Mutations in a minibinder designed against a MafI family immunity protein

The target was a MafI family immunity protein from Enterobacterales, or possibly one domain of it. Its binding site was a mostly helical surface on which aromatic and aliphatic side chains lay among many acidic ones. The starting binder had 79 residues in three helices.

Target sequence: MFAERIISFGRKLNGKLDQGLLDGALDYIKFNEEPLALEILCDHICEYDINVSQAEYDEVIELAKDMGFDINDAPYKHMKDLVI

Starting binder: MEDEARERLLSLLREFWDIRHLAKKSSGAEKEKYIEELKEIVEEIKTAFEEVADEIGSPAFEEPMLEHLRDLMRSIENL

Here is the predicted structure of the unmutated complex.
Amino acid sequence: MFAERIISFGRKLNGKLDQGLLDGALDYIKFNEEPLALEILCDHICEYDINVSQAEYDEVIELAKDMGFDINDAPYKHMKDLVI
Amino acid sequence: MEDEARERLLSLLREFWDIRHLAKKSSGAEKEKYIEELKEIVEEIKTAFEEVADEIGSPAFEEPMLEHLRDLMRSIENL
């Protein structure tokens, strides 16, 4: 299920992304808005230059693909620069 | 009658962050031009958000929407 995968990815950002921003993005899942939840979460990652591991990046890219996003669009294309 | 509002909202968010990325790398008059474009896009995002909120029909959606709109404006101010 996409909701569980989005939440699981979001929890890996605890301590890196502001808790209010993280919770705000994940709140969209309560409204059955999983595409918005993932988009906004990744927009926050790019906005605040949150570094991610290669494994975290691979996880979110696979999630975005499975949800029907074009990973060549923002924010996913910009997240590549944040991989450490 | 449509997922079109959600698709439009997502499209506007992608455009916003692409332009913000360009603004971050620019300076002077070019940066000011991007800032004005970003403000215009935020108004379109607000309209698209309101359409999605109407389809959801839950008053509880208003607070996350408003918080996100504030974040977008803050991101412009931080340029």

All structures and binding outcomes were computed, and none was measured. Each design was made from the running best, initially the starting binder, and compared with it. Mutations always refer to binder residues.

Design 1. R14S/H21F changed two positions in helix 1, where R14 had rested against target D73 and H21 against target H78. With these mutations, the binder was predicted to bind better. S14 formed a hydrogen bond to the backbone of target A74, and F21 kept the H78 contact. Binder L13 reached target E39, while binder D71 lost both a hydrogen bond to target Y48 and an unfavorable proximity to target E47. A short polar side chain may have suited the target loop, but neither mutation could be credited alone. Both were carried forward.

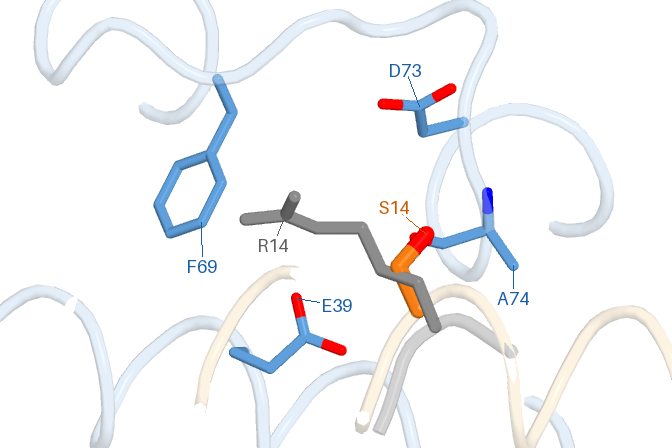
R14S near target E39, F69, D73 and A74, with the old side chain in gray, the new one in orange and target residues in blue. Only one of the repeated predictions is pictured each time, with dashes for its possible hydrogen bonds; some don't hold up in repeat predictions, and the text doesn't count them.

Design 2. W17K replaced a helix 1 tryptophan that lay against target D43 and E47 and hydrogen-bonded to D43. The variant's affinity was estimated to be lower than that of the running best. K17 touched target D43, A74 and P75, and both it and binder R20 formed salt bridges with E47, but the D43 hydrogen bond was gone. Exposed charge pairs apparently could not replace the broad indole ring and its hydrogen bond. W17 was retained.

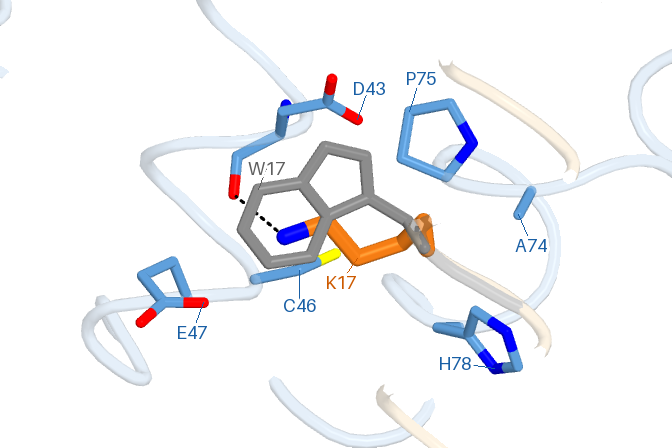
W17K with target D43, E47, A74 and P75.

Design 3. D71G removed a helix 3 side chain that only grazed target L21 and H44. Per the model, it probably impaired recognition of the target severely. G71 made no lasting contact, but the loss of such marginal contacts did not explain so large an effect. Glycine may have destabilized the helix, or the aspartate may have mattered in a way its contacts did not show. D71 stayed.

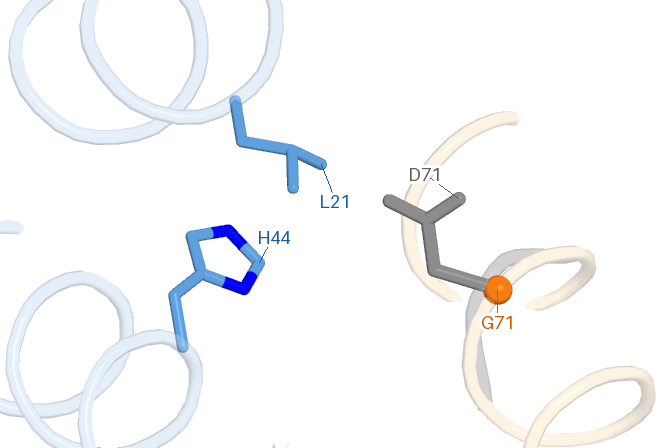
D71G with target L21 and H44.

Design 4. L9W/I56F enlarged two hydrophobic residues: L9 in helix 1, which touched target L36, and I56 in helix 2, which touched target F31 and E33. The modelled bond with the target was weaker than in the running best. W9 still met L36, but F56 had no stable contact. Binder M1 gained contacts with E33 and binder R6 shifted toward target P35, while binder F49 and A60 lost target Y28 and F31, respectively. The added bulk may have disturbed the fit, although either mutation could have been responsible. Neither was kept.

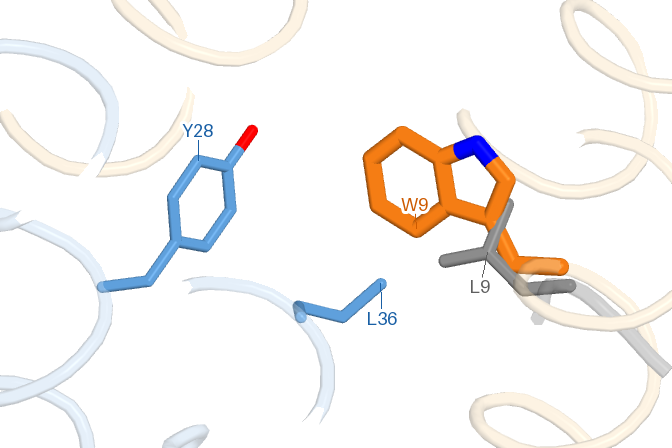
L9W with target Y28 and L36.

Design 5. D71L placed a hydrophobic side chain where the aspartate had brushed target L21 and H44. With this mutation, the binder was expected to bind worse. L71 settled against L21, binder R20 paired with target E47, and binder F21 reached target C46. These gains did not explain the decline. Because leucine favors helices, its shortfall alongside glycine suggested that the aspartate's polarity or shape mattered. The running best was unchanged.

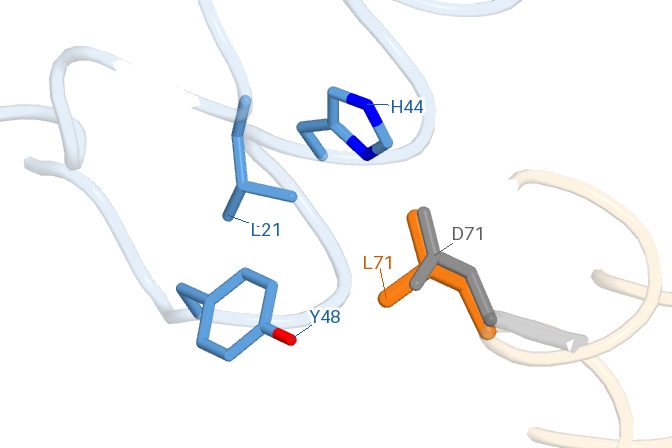
D71L with target L21, H44 and Y48.

Design 6. I56S put a small polar residue in place of the isoleucine lying against target F31 and E33. Estimated affinity was lower than that of the running best. S56 held no consistent contact with the target, and nothing was gained elsewhere. In this background, nonpolar cover for F31 probably helped, so I56 was retained.

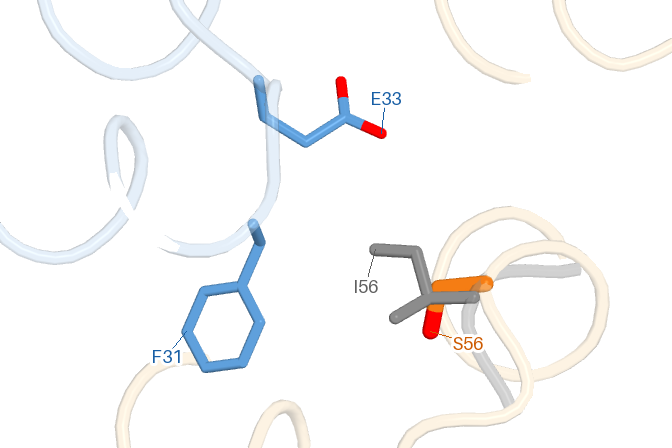
I56S with target F31 and E33.

Design 7. L10K introduced a charge at a helix 1 position that contacted target P35, L36, E39 and F69. Per the model, recognition of the target was probably greatly impaired. K10 still touched E39 and F69 but lost P35 and L36, and formed no salt bridge with E39. Binder S58 gained target F31, and binder D71 regained its hydrogen bond to target Y48 along with its proximity to the like-charged E47. The likely cost was placing a charge in a largely hydrophobic patch while giving up part of its packing. L10 was kept.

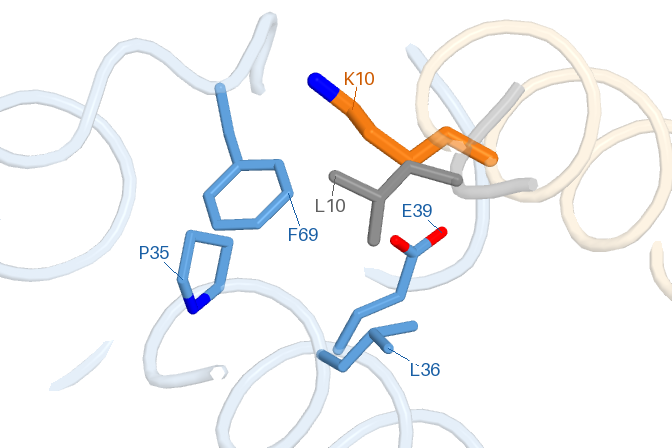
L10K with target P35, L36, E39 and F69.

Design 8. R6E/L10F altered both the helix 1 arginine that formed a salt bridge with target E33 and the leucine touching target P35, L36, E39 and F69. The computed bond with the target was weaker than in the running best. F10 preserved the leucine's partners and binder F61 gained L36, but E6 put a negative charge beside E33. Trading attraction for repulsion was a plausible cause, though a poor fit of F10 could not be excluded. The pair was discarded.

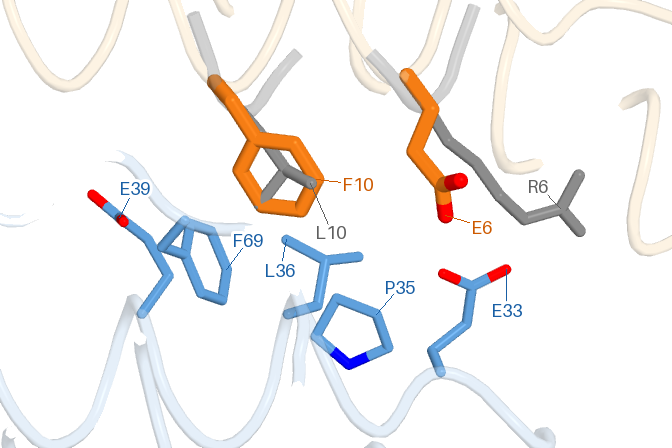
R6E/L10F with target E33, P35, L36, E39 and F69.

Design 9. H68T shortened a helix 3 residue that had leaned on target I40. With this mutation, the binder was predicted to bind far better. T68 hydrogen-bonded to target Y28, and new contacts appeared between binder L13 and target I40, binder F49 and target L36, and binder D71 and target H44. The smaller side chain probably let all three helices seat more closely while supplying a partner for the tyrosine. H68T joined R14S/H21F in the running best.

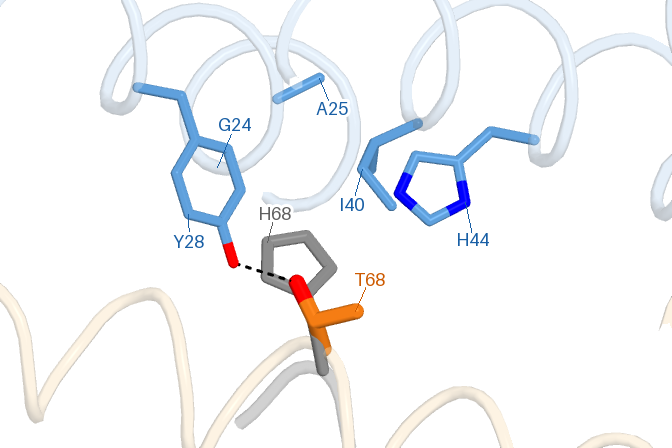
H68T with target G24, A25, Y28, I40 and H44.

Design 10. K24R exchanged the helix 1 lysine that formed a salt bridge with target D49. The variant's affinity was estimated to be close to that of the running best. R24 made the same salt bridge, suggesting that either long, positive side chain could serve. The mutation was not carried forward.

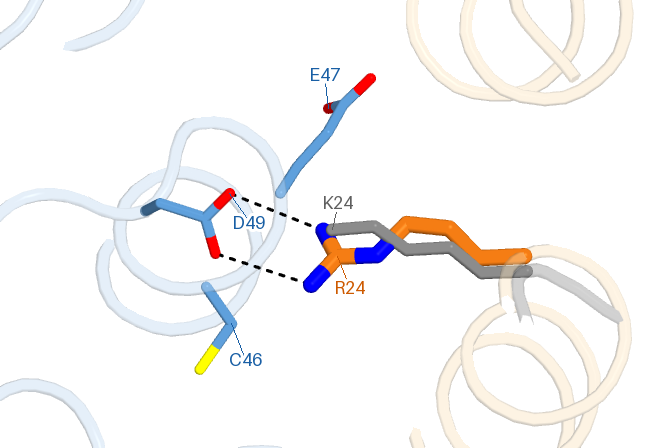
K24R with target C46, E47 and D49.

Design 11. L66Y changed a helix 3 leucine that had no persistent contact with the target. Per the model, it probably left recognition intact. Y66 also stayed clear of the target, so the larger ring presumably had little influence on the interface. L66 remained.

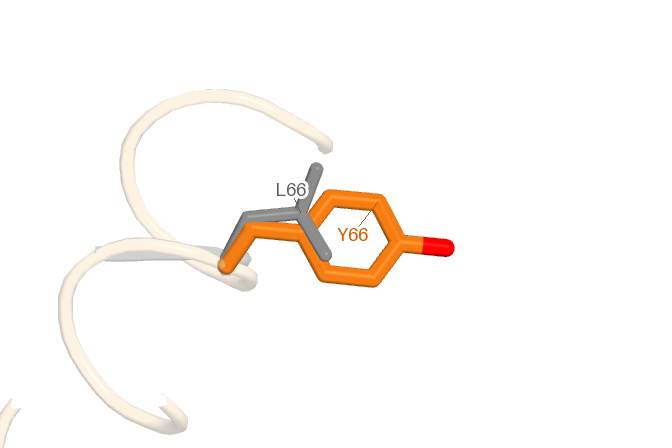
L66Y, with no target residue close enough to be drawn.

Design 12. R20K replaced a helix 1 arginine with no regular target partner. The predicted bond with the target was weaker than in the running best. K20 formed a salt bridge with target E47, binder S75 hydrogen-bonded to E47, and binder W17 reached target C46. However, binder K24 lost its salt bridge with target D49, and binder R74 its hydrogen bond to target Y48. The new pairing may have rearranged a more favorable polar network. R20 was retained.

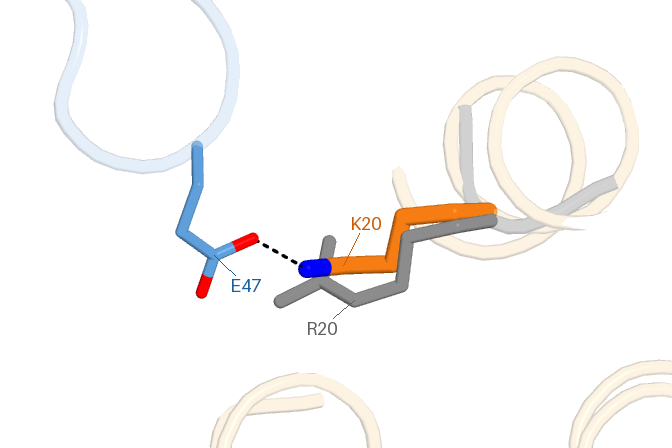
R20K with target E47.

Design 13. N78R added a positive charge at the end of helix 3, where the asparagine had made no sustained contact. With this mutation, the binder was expected to bind about equally well. R78 formed a salt bridge with target E47 and lay against target Y48. These contacts may have added little because they were peripheral and binder R74 already engaged both residues. N78R was not adopted.

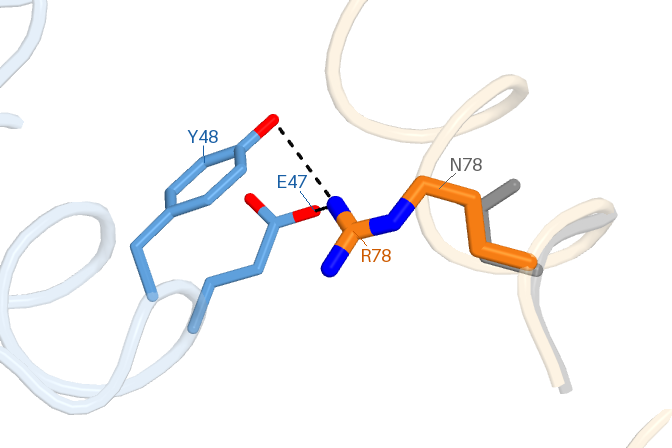
N78R with target E47 and Y48.

Design 14. F21Y added a hydroxyl to the helix 1 ring resting on target H78. Estimated affinity was similar to that of the running best. Y21 kept that contact and gained no other, suggesting that the ring did the work and the hydroxyl was merely tolerated. F21 stayed.

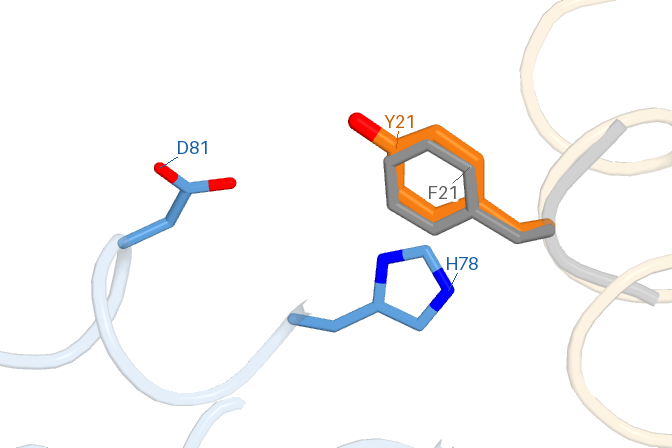
F21Y with target H78 and D81.

Design 15. R6H/R20K replaced two helix 1 arginines: R6, which lay against target E33 in a salt bridge, and R20, which lacked a regular partner. Per the model, the pair probably impaired recognition. H6 still touched E33, with a hydrogen bond in place of the salt bridge, and binder S58 gained target F31. As in design 12, K20 paired with target E47 and binder R74 lost its hydrogen bond to target Y48. R20K alone had been unfavorable, so the decline could not be assigned to R6H. Neither was kept.

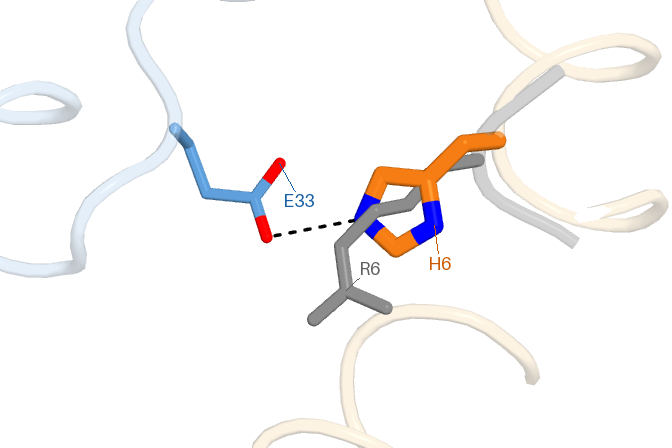
R6H with target E33.

Design 16. I56S, now in the background containing T68, again replaced the isoleucine touching target F31 and E33. The modelled bond with the target was about as strong as in the running best. S56 only skimmed F31, while binder S58 moved against it. That compensation, or the closer seating associated with T68, may have made I56 less important than in design 6. The running best was unchanged.

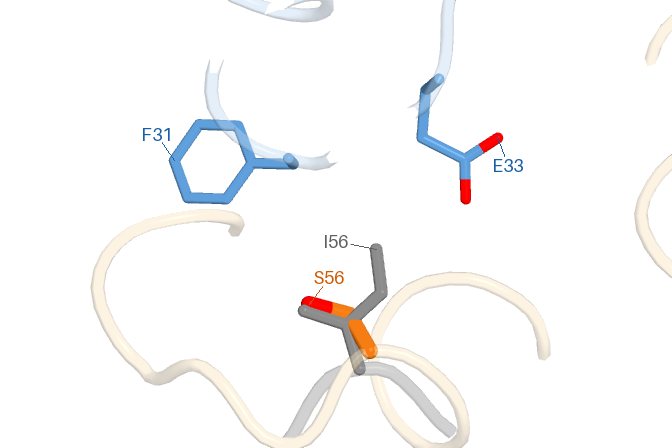
I56S with target F31 and E33.

The overall best was design 9, carrying R14S/H21F/H68T. It had a confidently modelled interface and was predicted to bind far better than the starting binder.

Final binder: MEDEARERLLSLLSEFWDIRFLAKKSSGAEKEKYIEELKEIVEEIKTAFEEVADEIGSPAFEEPMLETLRDLMRSIENL

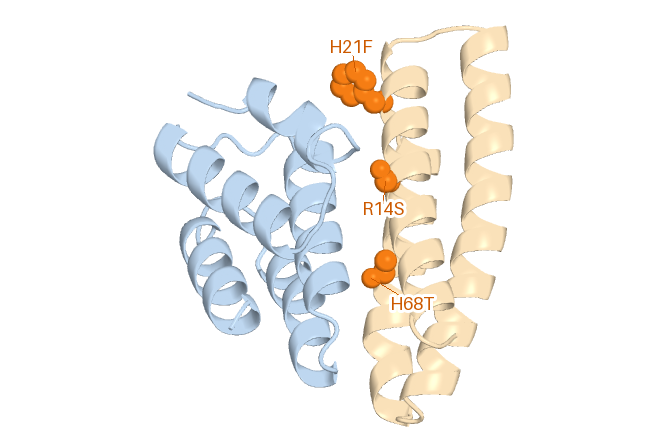
The final complex, with the target in pale blue, the binder in pale orange and side chains that differ from the start as orange spheres.

The predictions favored an interface carried by helices 1 and 3, with support from helix 2. Its clearest preferences were nonpolar L10 against target P35, L36 and F69, aromatic W17 against target D43 and E47, small, hydroxyl-bearing T68 beside target Y28, and D71 near target H44. Binder F49, A60 and F61 provided nonpolar cover around target Y28 and F31, while the need for I56 depended on the background. S14 by the target A74 backbone and F21 on target H78 were favored as a pair, and tyrosine served equally at position 21. Around the edges, the best model matched charges, with binder R6, D18, K24 and R74 facing target E33, K77, D49 and E47, respectively.

The predictions argued against lysine at binder positions 10, 17 or 20, against glycine or leucine at 71, and against the combinations L9W/I56F and R6E/L10F. Although the site was acidic, no design that added a salt bridge to target E47 improved predicted binding. Close packing and well-placed hydrogen bonds were favored over additional charge.